Scientist: How does a nanobody hold on to a site where small nonpolar patches lie among charged side chains, with a helix on one side and a strand on the other? The target is a thioredoxin family protein from Corynebacterium.

Target sequence: MKQVELMVRATCGSCERVAAQIAPVVEQCGAQLTLVDVDASPSLNAEFGDRVPVVVIDGEEFACWEVDNADLAEALSE

Starting nanobody: QVQLQQSGGGLVQAGGSLRLSCAASGRTFSNKAMGWFRQAPGKEREFVGGISSRGGRTTYADSVRGRFTISRDDAKATVYLQMNSLKPEDTAVYYCATPTGSYYSGRSPVKVIWGQGTQVTVSS

Structure prediction before any mutation:
């Protein structure tokens, strides 16, 4: 089962919109989606804080800012 | 637990307009990001557009950009999909959906809450 992490911040309005966009695809593909608050960790904030939202699949960055649902579904089917 | 109650929809001639509503009920549930999806018979469910929890920032699928508008009324805990210049290919069951989870609690698993679906039929 693939693990999808969405790197987010509480102050990021587009993060919530992207979560609403991708969550159904992640669910439909049998993967698990987790929101990861980058402000809870100095190292995550340093790596992702200026680039949220960031989609990470099984530890590898897949996309940032905007995501194509068809591309995401294809990646989760591999 | 949040429930999403959809309303609106129906039959309309090509070129016409409809407005769909998606209201959160059961528990007080305001300021959530919301996505609109649609599924035509025999096709995969596809993303139509979404709106952020704050500021009302929106995004749209290319097939509806310029014709559909998403807005929200936070006092009523309701999100709207205004559909203009409707085409027969817009015929589908339309769903609203919202993810669960917290954006400030470290790690938060996400589940999807779906509305019940609303039929839109566009005749030529």
């Amino acid at each position: 089962m693939k693990q999808v992490e969405l790197m987010v911040r509480a102050t990021c309005g587009s993060c919530e919109r992207v979560a609403a966009q991708i969550a159904p695809v992640v669910e439909q593909c049998g993967a698990q989606l987790t929101l990861v608050d980058v402000d809870a960790s100095p190292s995550l904030n340093a790596e992702f804080g200026d680039r949220v939202p960031v989609v990470v699949i099984d530890g590898e960055e897949f996309a940032c800012w905007e995501v194509d649902n068809a591309d995401l579904a294809e990646a989760l089917s591999e | 637990q949040v429930q999403l109650q959809q309303s609106g929809g129906g039959l309309v001639q090509a070129g016409g307009s409809l407005r769909l509503s998606c209201a959160a009920s059961g528990r007080t549930f305001s300021n959530k990001a919301m996505g609109w999806f649609r599924q035509a018979p025999g096709k995969e469910r596809e993303f139509v557009g979404g709106i952020s929890s704050r500021g009302g920032r929106t995004t749209y699928a290319d097939s509806v950009r310029g014709r559909f508008t998403i807005s929200r009324d936070d006092a009523k805990a309701t999100v709207y999909l205004q559909m203009n210049s409707l085409k027969p290919e817009d015929t589908a069951v339309y769903y609203c959906a919202t993810p669960t989870g917290s954006y400030y609690s470290g790690r938060s698993p996400v589940k999807v809450i779906w509305g019940q679906g609303t039929q839109v039929t566009v005749s030529s």

Numbering runs sequentially along each chain, with no antibody scheme.

Colleague: It has to cover those patches while satisfying the polar groups around them. The starting binder sets framework residues against the helix and runs CDR3 along the strand. Every structure and outcome here is computed, so however believable, none is a measurement. Each mutant is compared with the reference, the best design so far.

Scientist: What does P99I do, in the binder's CDR3?

Colleague: Computed binding goes up, and this becomes the reference. Ile99 rests on the target's Ala19 and Ala20, as proline did, while binder Tyr104 loses touch with target Ala10. The contacts don't explain the gain, though isoleucine may fit the nonpolar patch better or free the loop's backbone.

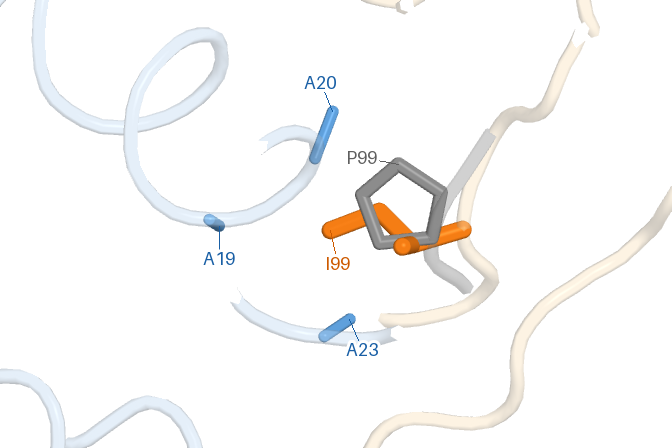
P99I beside target Ala19, Ala20 and Ala23, with the old side chain gray, the new one orange and target residues blue. In every panel, a dashed line is a polar contact in that particular model; some don't hold up in repeat predictions, and the text doesn't count them.

Scientist: And R107S, further along that loop?

Colleague: Computed binding goes down. Arg107 forms a salt bridge with the target's Glu5 and lies across Thr34 and Val36. Serine is short and neutral, so it loses the charge pair and only grazes the strand.

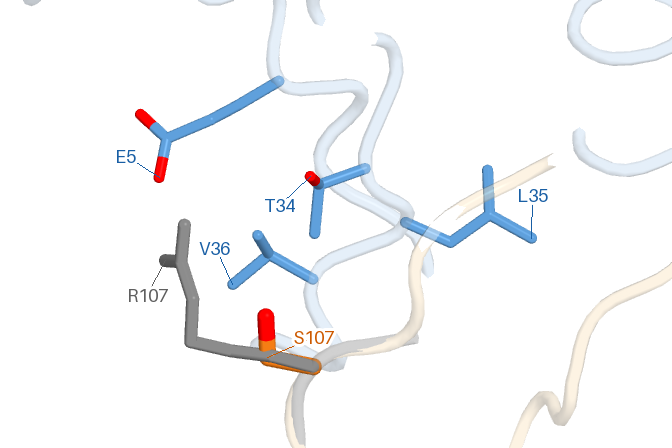
R107S with target Glu5, Thr34, Leu35 and Val36.

Scientist: What about V112Y, near the end of CDR3?

Colleague: It sends computed binding far down. Val112 nestles against the target's Ala23, Pro24 and Glu27, whereas with tyrosine the complex has no reliable predicted arrangement. The ring is probably too large for that spot on the helix.

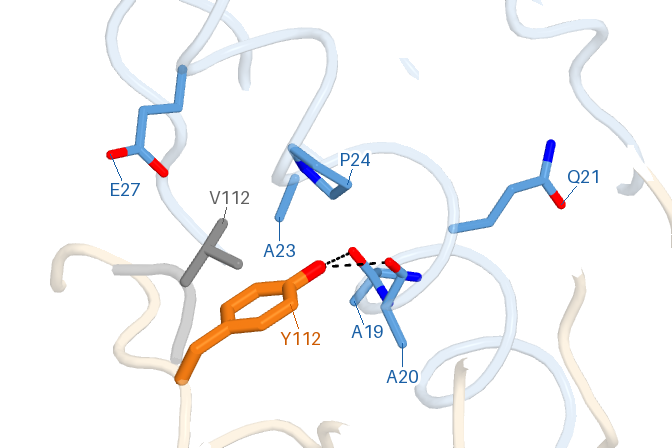
V112Y by the target helix, including Ala23, Pro24 and Glu27.

Scientist: How does Y103R fare, also in CDR3?

Colleague: Computed binding goes down sharply. Tyr103 touches the target's Val8, Ala10 and Glu16 and hydrogen bonds to the Glu16 backbone. Arginine finds no lasting partner, even with that acidic residue nearby.

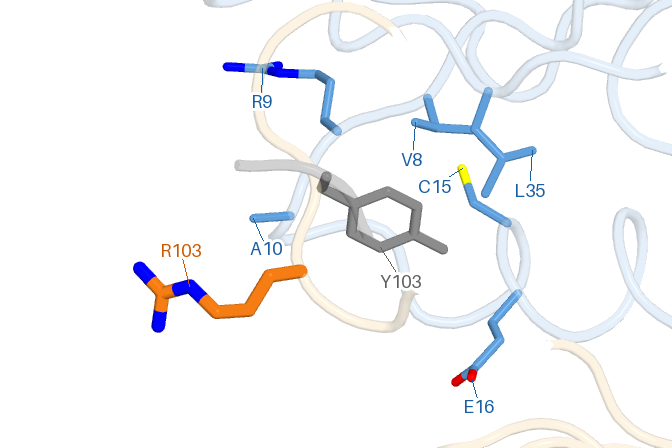
Y103R among target Val8, Arg9, Ala10 and Glu16.

Scientist: Suppose G35R in CDR1 comes together with S52R in CDR2?

Colleague: Down goes computed binding. Both original residues make only glancing contact. Arg35 now reaches the target's Ala20 and Gln21, Arg52 presses against the like-charged target Arg17, and binder Trp114 gains a hydrogen bond to target Glu27. But the binder's Phe37 and Phe47 come off Gln21, and its Thr59 off Arg17. Crowding and repulsion are both plausible, and neither edit can be blamed alone.

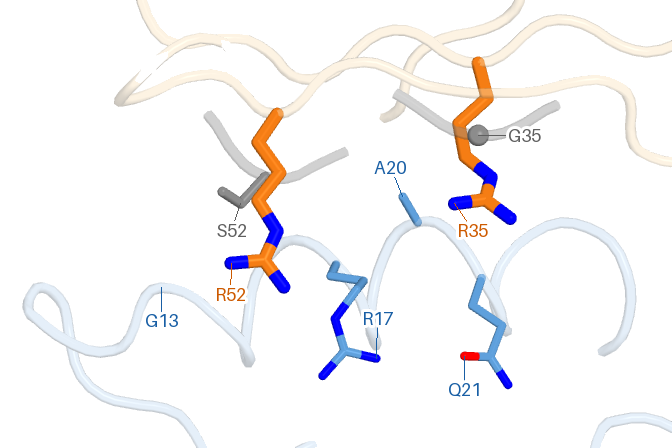
G35R and S52R with target Gly13, Arg17, Ala20 and Gln21.

Scientist: What happens with A33S in CDR1?

Colleague: There is a large drop in computed binding. Serine sits against the target's Glu16 and Arg17 just as alanine does, and binder Val112 loses contact with target Glu27. That hardly accounts for the size of the drop. Perhaps the hydroxyl is buried without a partner.

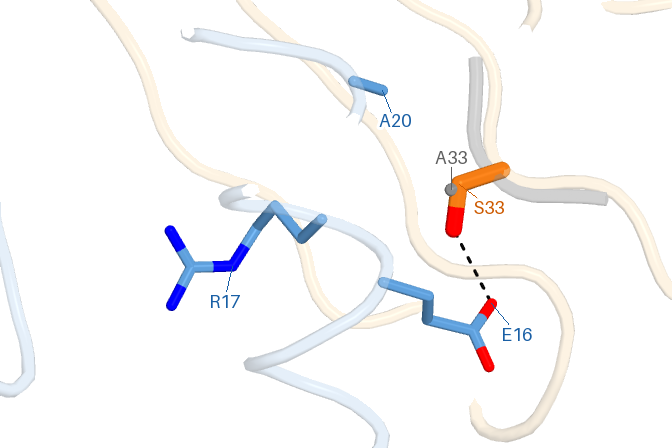
A33S next to target Glu16, Arg17 and Ala20.

Scientist: And I99P combined with Y103G?

Colleague: Computed binding goes down a long way. In the reference, Ile99 covers the target's Ala19 and Ala20, and Tyr103 meets Val8, Ala10 and Glu16. The mutant cannot be placed on the target with confidence. Proline undoes the earlier gain and glycine may loosen the loop, but their shares can't be separated.

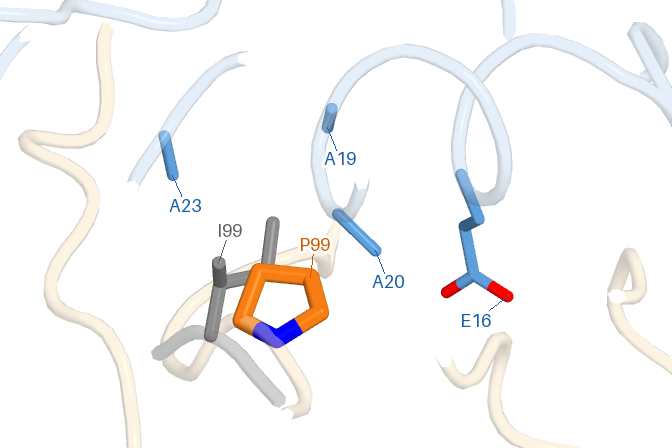
The I99P edit with target Glu16, Ala19, Ala20 and Ala23.

Scientist: What comes of P109K, in CDR3?

Colleague: It takes computed binding down. Pro109 only skims the target's Gln32, Leu33 and Thr34, and lysine makes firmer contact with Gln32. Proline's value may therefore lie in stiffening the loop where it follows the strand.

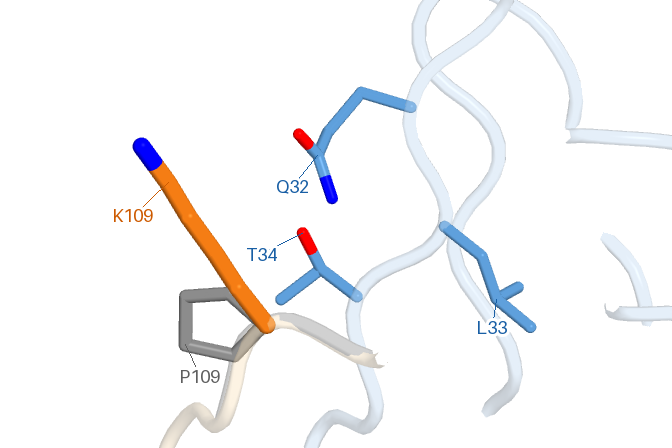
P109K alongside target Gln32, Leu33 and Thr34.

Scientist: How about Y103K?

Colleague: Computed binding goes down, though less than with arginine. Lysine also gives up tyrosine's contacts with the target's Val8, Ala10 and Glu16 and settles on nothing else. A long, positive side chain seems ill suited here, possibly because target Arg9 is close.

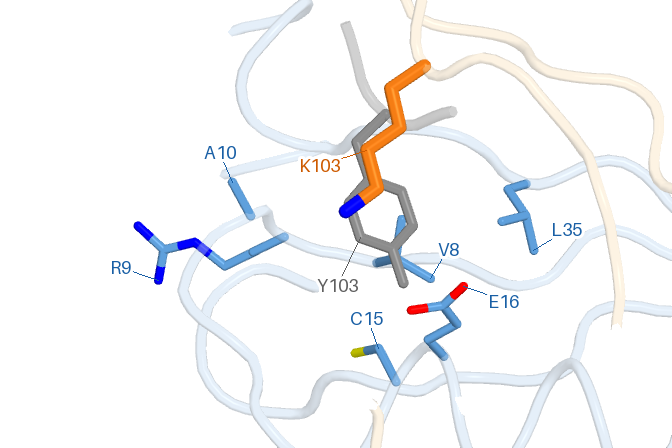
Y103K near target Val8, Arg9, Ala10 and Glu16.

Scientist: And G106I, in the middle of CDR3?

Colleague: Here computed binding goes down steeply. Gly106 makes a backbone-to-backbone hydrogen bond with the target's Asp37, and with isoleucine no dependable binding geometry emerges. Glycine allows close approach and backbone angles that a branched residue resists, and either could matter.

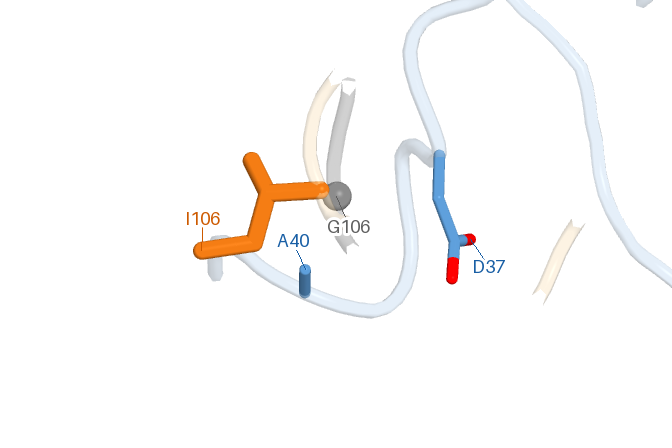
G106I with target Asp37 and Ala40.

Scientist: What does R107M give?

Colleague: Computed binding goes far down. Methionine keeps arginine's contact with the target's Thr34 and Val36 but cannot pair with Glu5. Serine lost that salt bridge too, which suggests the charge matters in this reference. The contacts don't say why methionine fares worse.

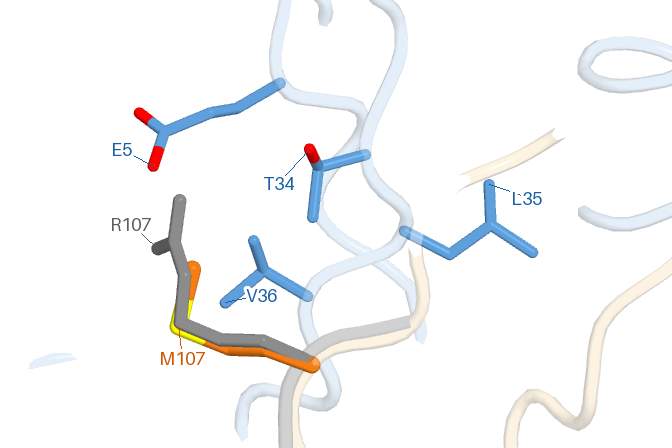
R107M across from target Glu5, Thr34, Leu35 and Val36.

Scientist: Take T59D in CDR2 along with V112F.

Colleague: That pair drives computed binding down heavily. Thr59 leans on the target's Arg17 and Val112 on Ala23, Pro24 and Glu27, but the mutant's placement is too uncertain to assign contacts. The tyrosine result makes another ring at binder position 112 suspect, although aspartate's own effect is unknown.

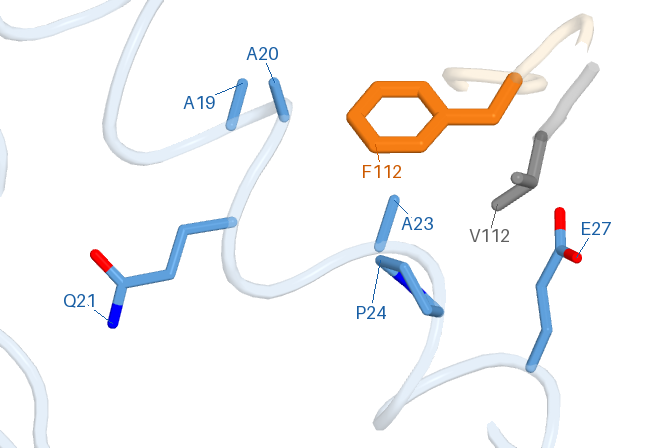
The V112F edit facing target Ala23, Pro24 and Glu27.

Scientist: What about S108D, in CDR3?

Colleague: Computed binding goes down. Ser108 hydrogen bonds through its backbone to that of the target's Leu35, whereas aspartate loses the bond and just brushes Thr34. A charged group may be awkward where two backbones pair closely.

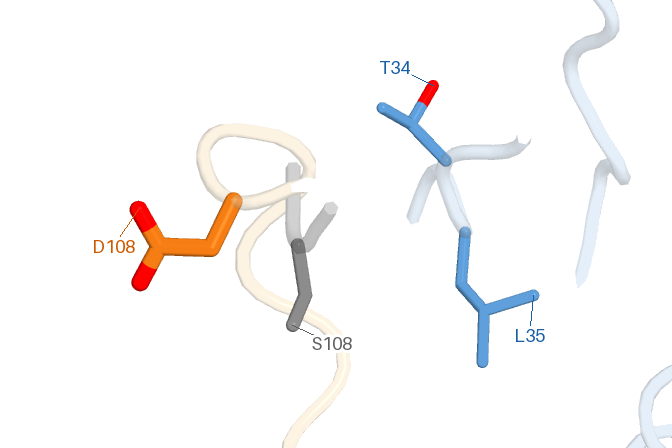
S108D beside target Thr34 and Leu35.

Scientist: And R57S in CDR2 together with S108T?

Colleague: Computed binding goes up, and both edits enter the reference. Arg57 scarcely meets the target's Arg17, while Ser57 sits against it and forms a hydrogen bond. Thr108 keeps the backbone bond to target Leu35. Removing a positive charge near Arg17 could help, as could threonine's liking for extended backbones, but neither edit is isolated.

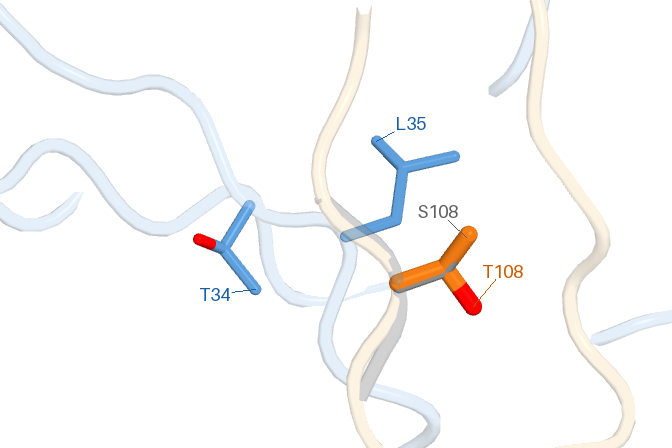
The S108T edit with target Thr34 and Leu35.

Scientist: Then what does S57Y do?

Colleague: Computed binding stays about level, so the reference keeps serine. Tyrosine loses the hydrogen bond to the target's Arg17 and makes only faint contact. That bond therefore seems dispensable, and any benefit at this position may come from simply being uncharged.

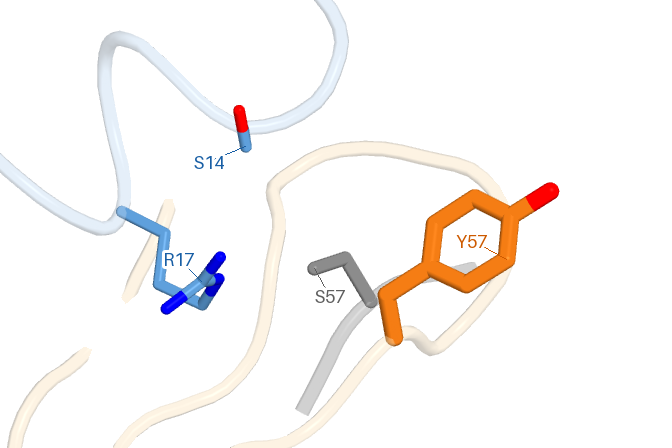
S57Y near target Ser14 and Arg17.

Scientist: How does Y103D turn out?

Colleague: Up goes computed binding, making this the reference. Tyr103 was by now touching the target's Glu16 and Leu35, and aspartate holds no persistent contact. Its neighbors step in: binder Ser102 meets Leu35, while binder Tyr104 lies against target Arg9 and hydrogen bonds to Glu16. Arginine and lysine also lacked contacts here, so losing the ring can't be what decides the outcome. A short, negative side chain may favor this loop arrangement, though the comparison spans different references.

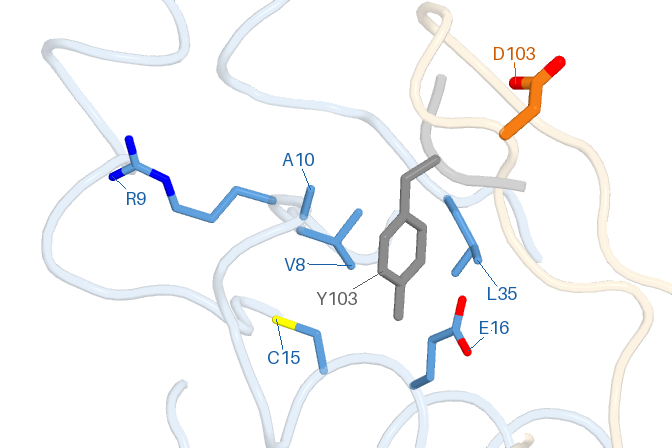
Y103D amid target Val8, Arg9, Ala10, Glu16 and Leu35.

Scientist: What follows from I99V?

Colleague: Computed binding goes up, and valine joins the reference. It touches the target's Ala19 but, unlike isoleucine, not Ala20. Binder Tyr104 trades side-chain contact with target Arg9, Ala10 and Asp37 for contact with Leu35 and a backbone-to-backbone bond with Asp37. The backbone of binder Gly106 also gains a bond to target Thr34. The smaller branched side chain may let CDR3 settle along the strand.

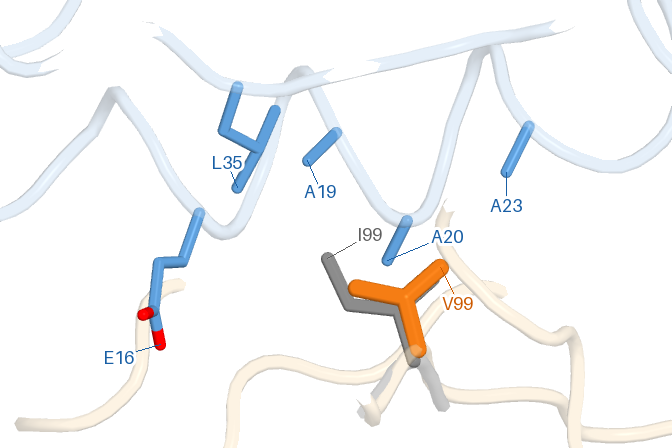
I99V with target Glu16, Ala19, Ala20, Ala23 and Leu35.

Scientist: And A97S, at the base of CDR3?

Colleague: With that edit computed binding goes down. Ala97 just grazes the target's Ala20, and serine has no stable contact. Binder Val99 regains Ala20, but binder Tyr104 slips back toward target Arg9 and Ala10, losing Leu35 and its bonds to Glu16 and Asp37. The effect looks indirect, passed along through the loop's shape.

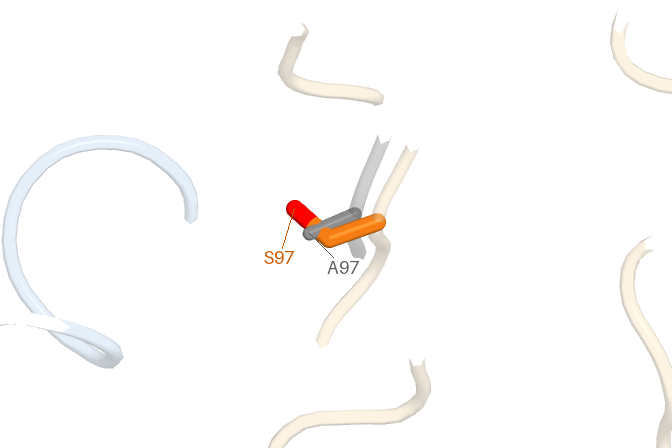
A97S, with no target residue close enough to be drawn.

Scientist: Which design comes out best overall?

Colleague: The one carrying R57S, P99V, Y103D and S108T relative to the start. Its computed binding is far above the starting nanobody's, and its interface is predicted with confidence.

Final nanobody: QVQLQQSGGGLVQAGGSLRLSCAASGRTFSNKAMGWFRQAPGKEREFVGGISSRGGSTTYADSVRGRFTISRDDAKATVYLQMNSLKPEDTAVYYCATVTGSDYSGRTPVKVIWGQGTQVTVSS

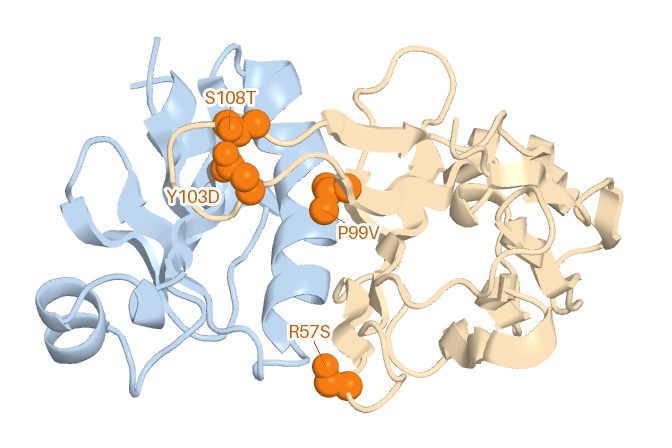
The whole final complex, target pale blue and binder pale orange, with side chains that differ from the start as orange spheres.

Scientist: So what does this target want from a binder?

Colleague: On the helix, the predictions favor compact nonpolar residues: binder Ala33 against target Glu16 and Arg17, Val99 on Ala19, and Val112 on Ala23 and Pro24. The framework's Phe37, Phe47 and Trp114 between them cover target Gln21 and Pro24, and the binder's neutral Ser57 and Thr59 meet Arg17.

Along the strand, they favor a CDR3 that pairs backbone to backbone, with binder Tyr104, Gly106 and Val110 bonding to target Asp37, Leu35 and Leu33 respectively. Tyr104 also covers target Val8 and Leu35 and bonds to Glu16. The binder's Asp103 and Pro109 appear to support that shape. Its Arg107 is preferred over both neutral replacements, although the salt bridge to Glu5 is not among the final contacts.

In the binder, the predictions argue against rings at 112, bulk at 106, positive charge at 103, aspartate at 108, serine at 33 or 97, and arginines at 35 and 52 together.